# Fitting a minibinder to cyclic pyranopterin monophosphate synthase

The surface this binder covers, on cyclic pyranopterin monophosphate synthase from *Clostridium perfringens*, combines a helix, a neighbouring strand and nearby loops. The helix offers hydrophobic side chains flanked by positive charges, while the strand offers backbone for hydrogen bonding.

Target sequence: MDNKLTHFDNKGNAVMVDVSNKNETERIAIATGTVKASSETIELIKSGQIGKGDVLGVARVAGIMAMKNTSNLIPMCHPVMITGSSIDFEIDSEKNEIRITATSKVVHKTGVEMEALTGVSIAALTIYDMCKAVDKRMVIGDIHLVKKLGGKSGEFNF

Starting minibinder, 63 residues: GKESDLEILSKMYDVKVRKEGEEEFSSKYVEEIPKPPNKLHYGYGLLYVEFNGERYYVKLYPK

The two are predicted to dock like this:
Amino acid sequence: MDNKLTHFDNKGNAVMVDVSNKNETERIAIATGTVKASSETIELIKSGQIGKGDVLGVARVAGIMAMKNTSNLIPMCHPVMITGSSIDFEIDSEKNEIRITATSKVVHKTGVEMEALTGVSIAALTIYDMCKAVDKRMVIGDIHLVKKLGGKSGEFNF
Amino acid sequence: GKESDLEILSKMYDVKVRKEGEEEFSSKYVEEIPKPPNKLHYGYGLLYVEFNGERYYVKLYPK
């Protein structure tokens, strides 16, 4: 069924009323990634003894800034008005890894998975940068989309 | 982390904050917002933190 045609501009051209604004939905993307490090490095991060400061706090700030700037970093990603964002960390001392989780939300017709992935990626790089003086063998990995909610194609789960 | 995200930002930027409902950004509020767990967020084109159900918008200026 065709969209309704309900308006004309000041030149007499037919202008499609954008009924998709009535169907904009909240879309949520969740991405994750890991930084594996030595047990000594993990303990230094937990105890706040890395000399450059609060590793996970700085990484969160950097990740949030990167989510804000995703369209400037990924050439084919157009600007989107994100309506919510967060970055969280989980330290697993048994696995000697830090898991990063980024959530991005929008009310729009397009998703925000690249924003979430970019946030994770830059947070991971920031952890690496702050700790590289004590651990040059850290590994950034397992970066992927965890979940995508909303939108016409429905829910995605990794 | 033991630093607030605003304190972290202040190492790199001149940071000003506006409480929701107010009109002016000011550096005065940066130290008034409690340390962790206030976390930086981004939404509706603005950086912000939340505390006690109140939103504080954040602007960053080069040093």

None of these binders has been made or tested, so every structure and outcome is computed.

At the start, the binder's first helix lies against the target helix, and its second strand runs beside the target strand. Each mutant edits the running best binder and is compared with it.

## 1. Positions 39 and 43

Could you tell me whether changing lysine 39 to leucine and glycine 43 to tyrosine improves affinity?

Prediction: No, affinity drops, and the starting design stays.

Binder Lys39, in a loop, rests against target Arg60 and forms a salt bridge with target Asp88. Binder Gly43, in the second strand, grazes target Ile82, Thr83 and Gly84. The mutant cannot be placed reliably. Losing the salt bridge or crowding the strand could be responsible.

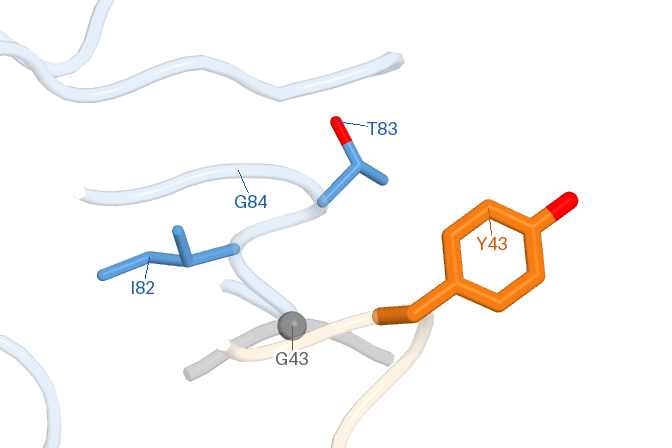
Glycine 43 to tyrosine, with the old residue gray, the new one orange, and target Ile82, Thr83 and Gly84 blue. Dashes in these pictures mark polar contacts in a single prediction; the text follows the consensus of the predictions, so the two can differ.

## 2. Position 59

Does changing lysine 59 to glutamate affect binding?

Prediction: It doesn't appear to, and the edit is not kept.

Neither residue at this fourth-strand position makes lasting contact with the target, which probably explains why reversing the charge matters so little.

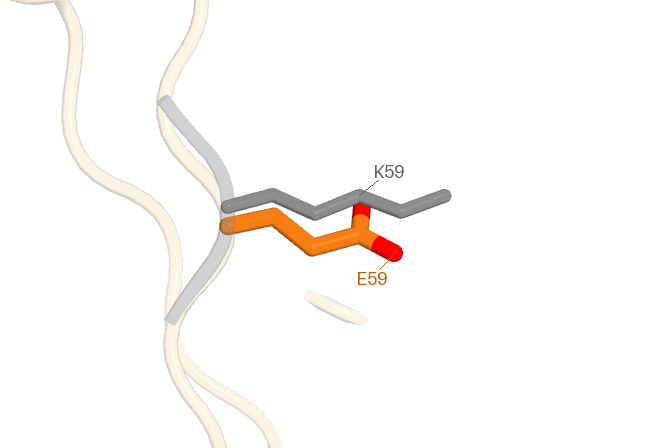
Lysine 59 to glutamate, with no target residue near enough to draw.

## 3. Positions 39 and 43

Does changing lysine 39 to tyrosine and glycine 43 to isoleucine make the association less stable?

Prediction: Yes, it becomes less stable, so both edits are dropped.

No trustworthy pose emerges. Like the first mutant, this one removes the charge that pairs with target Asp88 and adds bulk beside the target strand, so the two possible causes remain entangled.

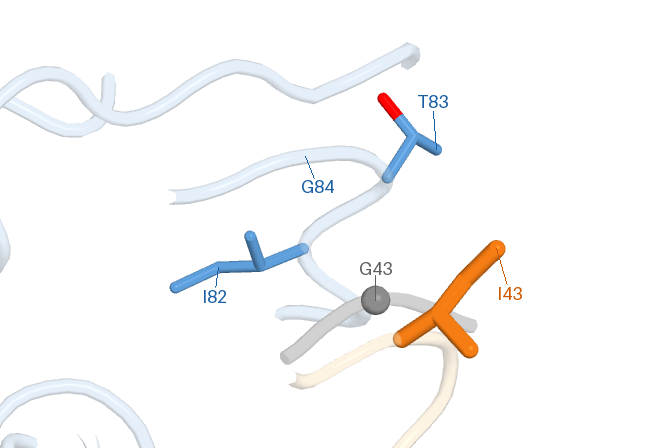
Glycine 43 to isoleucine beside target Ile82, Thr83 and Gly84.

## 4. Positions 2 and 44

Would changing lysine 2 to tyrosine and tyrosine 44 to asparagine strengthen the binder's grip?

Prediction: Yes, binding strengthens, and this mutant becomes the running best.

In the binder's opening loop, Lys2 only brushes target Asp54. Its replacement settles against target Gly48 and Asp54 and forms hydrogen bonds with the latter, involving the backbone of each partner. Binder Asn44, in another loop, preserves the backbone hydrogen bond to target Ile82 and the contact with target Thr83. The added contacts suggest position 2 drives the gain, though this mutant does not isolate it.

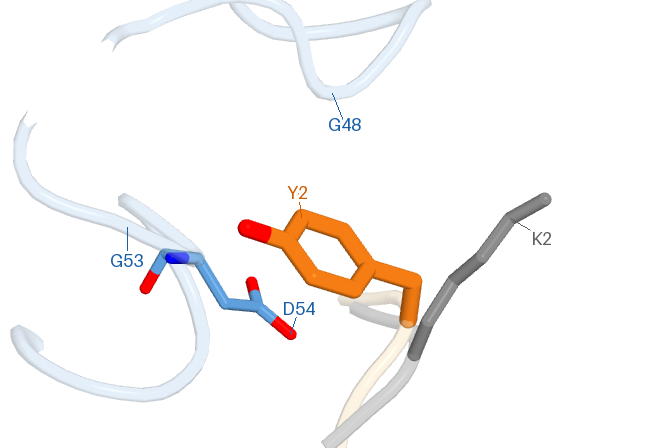
Lysine 2 to tyrosine near target Gly48, Gly53 and Asp54.

## 5. Position 44

Is the asparagine 44 to threonine mutant worth pursuing for binding?

Prediction: No, it binds worse, and asparagine stays.

The backbone hydrogen bond to target Ile82 survives, but contact with target Thr83 disappears. Threonine branches close to the backbone, a shape that may fit this spot less well.

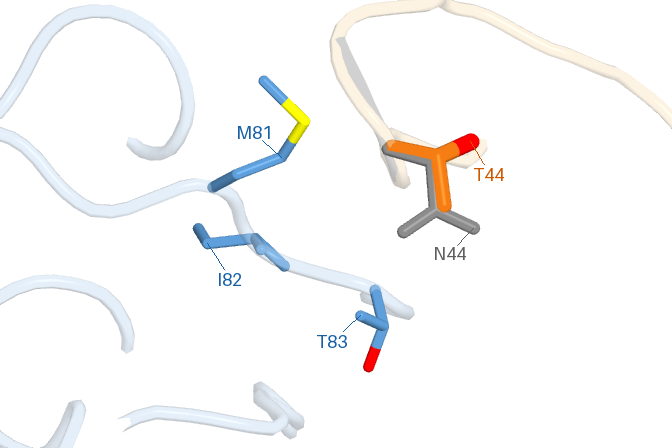
Asparagine 44 to threonine beside target Met81, Ile82 and Thr83.

## 6. Positions 2 and 48

Could you say whether changing tyrosine 2 to phenylalanine and tyrosine 48 to arginine improves affinity?

Prediction: No, affinity falls, and both tyrosines remain.

Binder Phe2 still lies against target Gly48 and Asp54, but the hydrogen bonds are gone, suggesting that tyrosine's hydroxyl matters. In the binder's third strand, Arg48 also loses the faint contact tyrosine makes with target Thr83 and Gly84. Either loss could contribute.

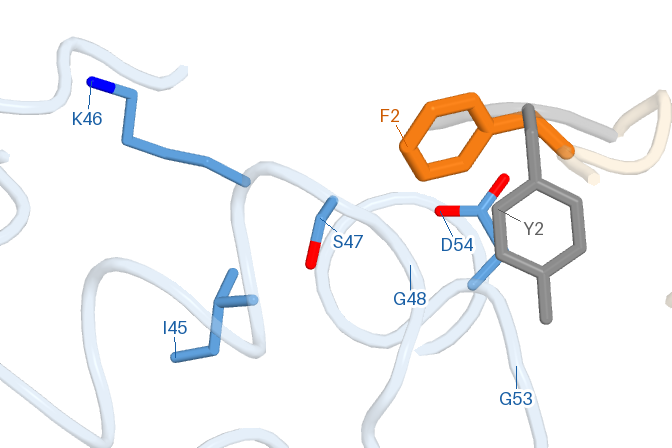
Tyrosine 2 to phenylalanine with target Ile45, Lys46, Ser47, Gly48, Gly53 and Asp54.

## 7. Positions 3, 8 and 43

Is binding affected by changing glutamate 3 to aspartate, isoleucine 8 to lysine and glycine 43 to leucine?

Prediction: It seems so: binding weakens sharply, and none is kept.

Binder Glu3 touches target Asp54 and hydrogen-bonds to it through its own backbone, despite their like charges. Binder Ile8, in the first helix, covers target Gly57, Val58 and Val61. The mutant has no dependable placement. Putting a charge on that nonpolar patch is a plausible cause, as is bulk at position 43.

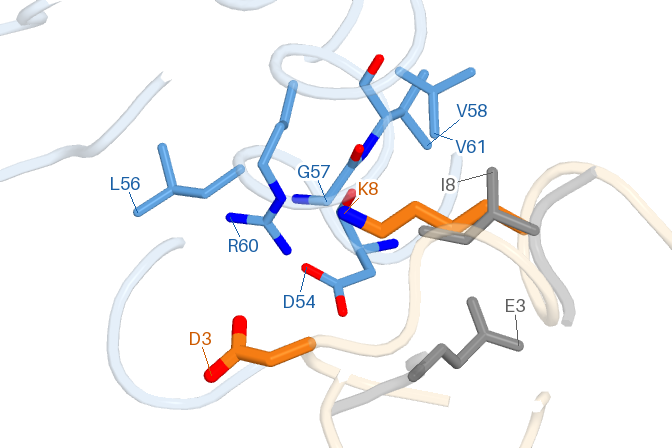
Isoleucine 8 to lysine and glutamate 3 to aspartate, laid onto the earlier pose, with target Asp54, Leu56, Gly57, Val58, Arg60 and Val61.

## 8. Positions 13, 41 and 44

Does changing tyrosine 13 to phenylalanine, histidine 41 to tyrosine and asparagine 44 to phenylalanine destabilize the association?

Prediction: Yes, it is less stable, and the running best stands.

Binder Phe13, in a loop, presses on target Met65, which tyrosine only skims, and binder Phe44 keeps asparagine's contacts. In the binder's second strand, Tyr41 touches target Ser86 but lacks histidine's hydrogen bond to the backbone of target Ser85. That loss may outweigh the extra packing.

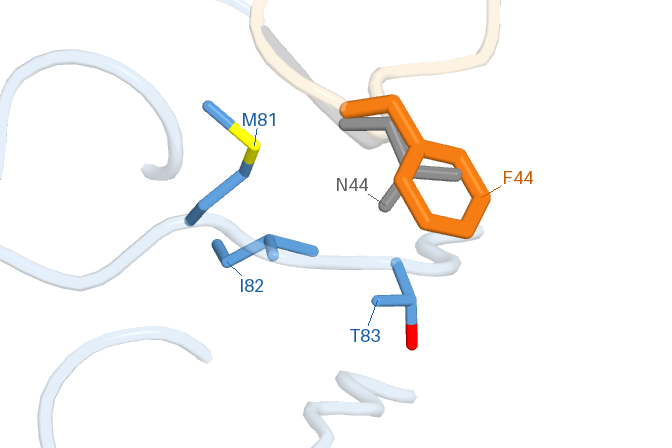
Asparagine 44 to phenylalanine beside target Met81, Ile82 and Thr83.

## 9. Position 40

Would changing leucine 40 to phenylalanine tighten the grip?

Prediction: No, it greatly weakens the grip, so leucine stays.

Binder Leu40 reaches from a loop onto target Val61 and Ile64. This edit alone leaves the binder without a convincing pose. Both side chains are hydrophobic, so the likely problem is shape: a broad, rigid ring may not fit where leucine does.

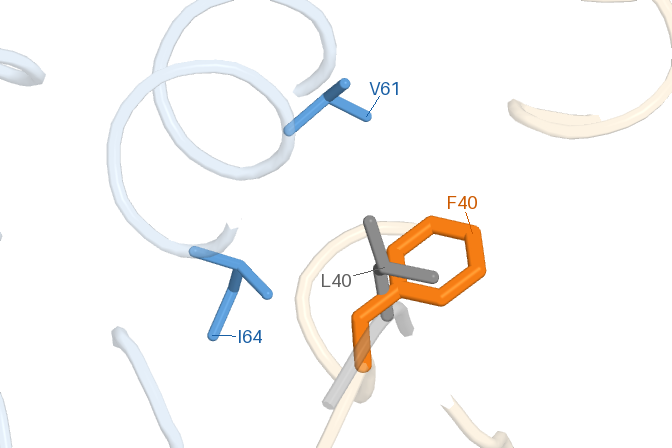
Leucine 40 to phenylalanine, laid onto the earlier pose, with target Val61 and Ile64.

## 10. Positions 2 and 41

Is a mutant taking tyrosine 2 to lysine and histidine 41 to tyrosine worth pursuing?

Prediction: No, it binds worse and is set aside.

Binder Lys2 hardly reaches target Gly48 and Asp54. Tyrosine's hydrogen bonds to target Asp54 vanish, as does the one from binder Glu3, although that residue's like-charge encounter also ends. Binder Tyr41 again trades the bond to target Ser85 for contact with target Ser86. Lost hydrogen bonds at either site could explain the decline.

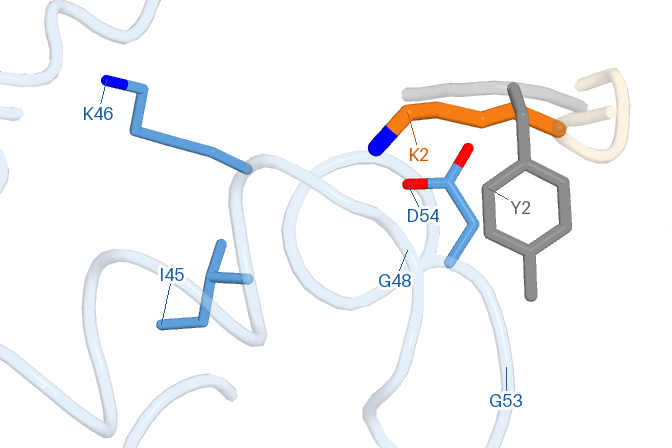
Tyrosine 2 to lysine with target Ile45, Lys46, Gly48, Gly53 and Asp54.

## 11. Positions 42 and 48

Can you tell me whether changing tyrosine 42 to serine and tyrosine 48 to serine raises affinity?

Prediction: No, affinity drops steeply, and neither edit is kept.

Binder Tyr42 spans the site, touching target Lys68 and Ile82 while its backbone pairs with target Ser85. Binder Tyr48 makes only glancing contact. The mutant's placement is uncertain, but serine is probably too small to replace the ring at position 42. Removing two aromatic strand residues could also unsettle the binder's fold.

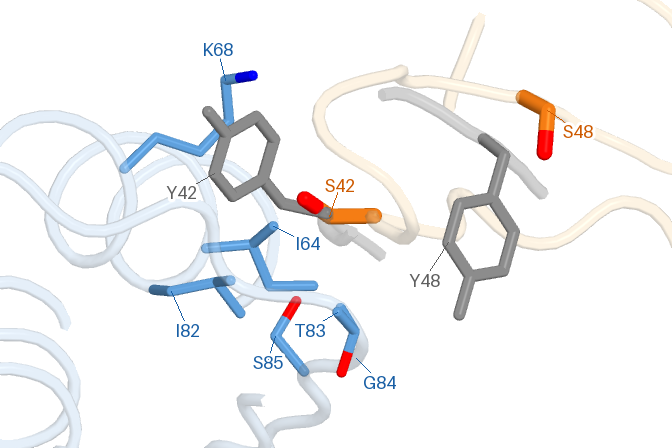
Tyrosines 42 and 48 to serine with target Ile64, Lys68, Ile82, Thr83, Gly84 and Ser85.

## 12. Position 47

Does changing leucine 47 to tyrosine affect binding?

Prediction: It seems to: binding improves, giving a new running best.

Going into this edit, binder Leu47, in the third strand, only grazes target Ile64 and Lys68. Tyrosine lies against both, and against target Met65. Its longer side chain plausibly closes a gap, meeting the helix's hydrophobic residues and the lysine's hydrocarbon stem.

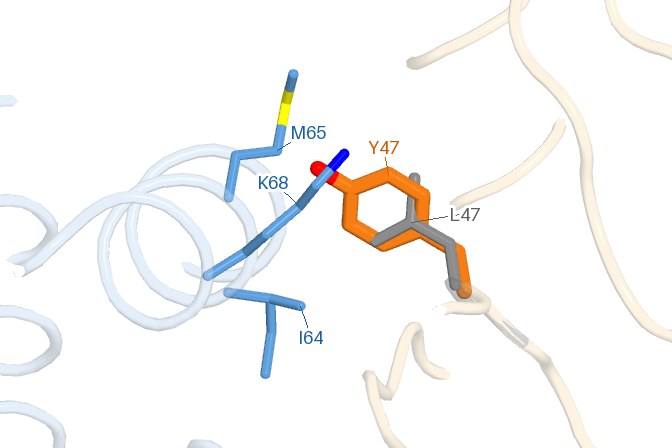
Leucine 47 to tyrosine beside target Ile64, Met65 and Lys68.

## 13. Position 13

Does changing tyrosine 13 to phenylalanine make the association less stable?

Prediction: Yes, far less stable, so tyrosine stays.

Binder Tyr13 now rests on target Met65, and removing just its hydroxyl leaves no reliable pose. The contacts do not explain so large an effect, especially as phenylalanine touches that methionine in mutant 8.

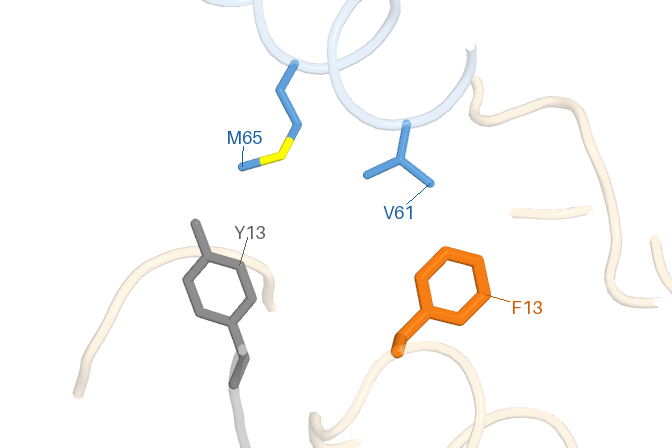
Tyrosine 13 to phenylalanine, laid onto the earlier pose, with target Val61 and Met65.

## 14. Positions 40 and 45

Would changing leucine 40 to methionine and glycine 45 to serine strengthen the grip?

Prediction: No, the grip is much weaker, and both edits are discarded.

This mutant cannot be positioned with confidence. Flexible methionine may fit target Val61 and Ile64 less snugly than leucine. Binder Gly45 scarcely meets target Met81, but it may allow a loop conformation that serine disfavors.

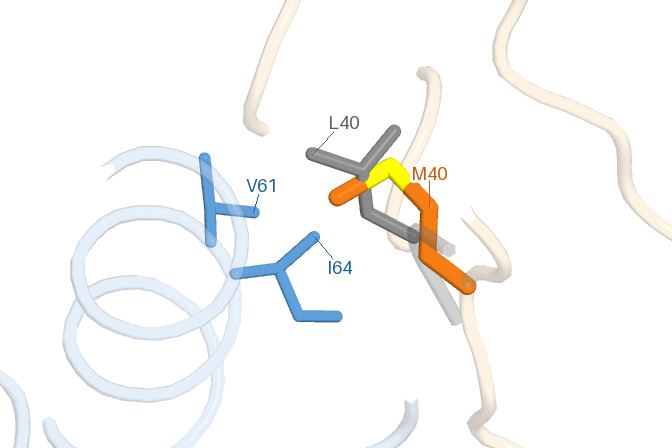
Leucine 40 to methionine beside target Val61 and Ile64.

## 15. Positions 3 and 47

Is it worth pursuing glutamate 3 to alanine together with tyrosine 47 to aspartate?

Prediction: No, the mutant binds far worse, and the running best holds.

There is no dependable pose to inspect. Short, charged aspartate seems a poor substitute for a ring covering target Ile64, Met65 and Lys68. Alanine removes a like charge near target Asp54 but may sacrifice packing there, and its own effect is unknown.

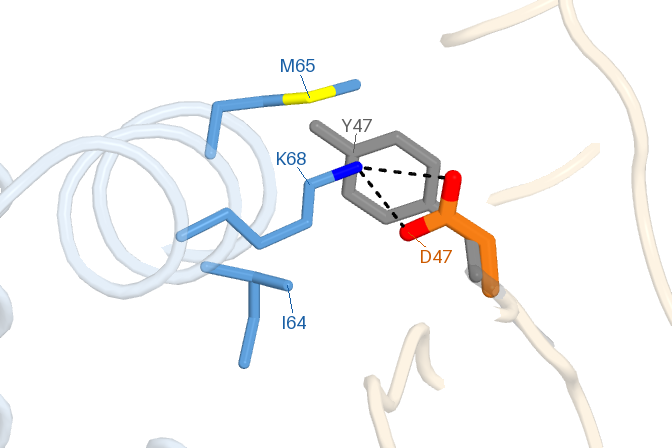
Tyrosine 47 to aspartate beside target Ile64, Met65 and Lys68.

## 16. Positions 34, 43 and 62

Could you tell me whether changing proline 34 to lysine, glycine 43 to alanine and proline 62 to glutamate improves affinity?

Prediction: Yes, affinity improves, and all three edits carry forward.

Binder Ala43 sits against target Thr83, which glycine only brushes. A methyl group may fill space too tight for the larger residues tried here. Binder positions 34, in the second helix, and 62, in a loop, make no lasting target contact before or after, but could act through the fold. Meanwhile, binder Glu3 loses its packing against target Asp54.

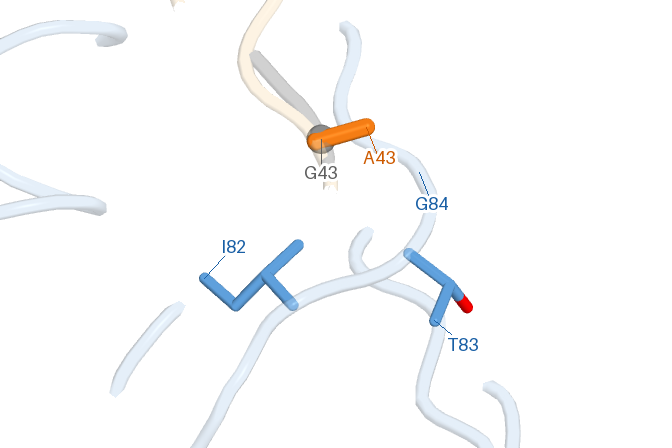
Glycine 43 to alanine beside target Ile82, Thr83 and Gly84.

## 17. Positions 44 and 46

Does changing asparagine 44 to phenylalanine and leucine 46 to glutamate affect binding?

Prediction: Apparently so: binding improves, and both edits join the running best.

Binder Phe44 retains the backbone bond to target Ile82 and contact with target Thr83, and now reaches target Met81, a natural partner for an aromatic ring. Elsewhere, binder Ile8 gains contact with target Asp54. Binder position 46, in the third strand, has no steady target contact either way. The ring may help, but it also appears in the unsuccessful mutant 8, without the methionine contact, so context probably matters.

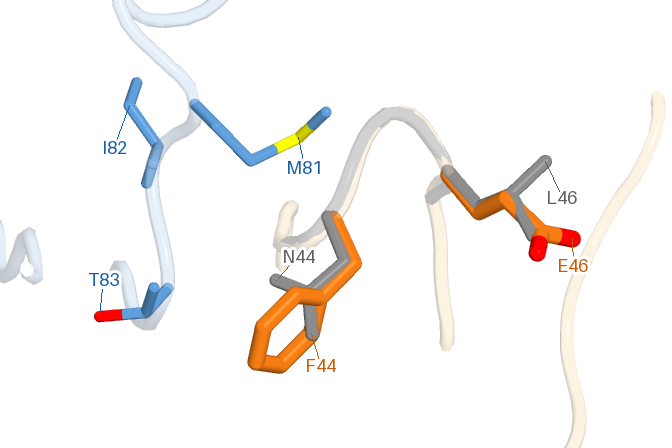
Asparagine 44 to phenylalanine and leucine 46 to glutamate with target Met81, Ile82 and Thr83.

## What this target wants from a binder

Mutant 17 is the overall best, predicted to bind far better than the start through a confidently modelled interface. Its new residues are Tyr2, Lys34, Ala43, Phe44, Glu46, Tyr47 and Glu62.

Final sequence: GYESDLEILSKMYDVKVRKEGEEEFSSKYVEEIKKPPNKLHYAFGEYYVEFNGERYYVKLYEK

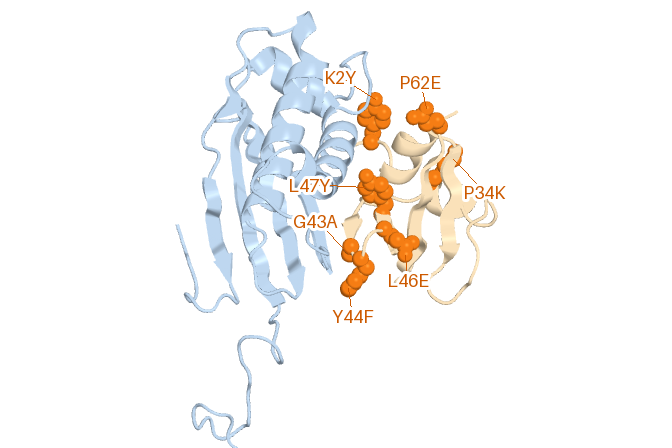
The final complex, with the target pale blue, the binder pale orange and side chains that differ from the start as orange spheres.

Along the target helix, the predictions favor well-fitted hydrophobic and aromatic side chains: binder Ile8, Tyr13, Leu40 and Tyr47. Single edits support the last three. Nearby, binder Asp5 and Lys39 form salt bridges with target Arg60 and Asp88, respectively, though neither is tested alone.

Along the target strand and its adjoining loop, they favor preserved backbone hydrogen bonds, with histidine at binder position 41, tyrosine at 42, a small residue at 43 and, in this setting, phenylalanine at 44. Beside target Asp54, they favor binder Tyr2, which both packs and hydrogen-bonds.

The predictions argue against phenylalanine at binder positions 13 and 40, and threonine at 44. Less certainly, because those edits come in combinations, they discourage bulk at 43, charge at 8 or 47, shrinking 42, and giving up hydrogen bonds at 2 or 41.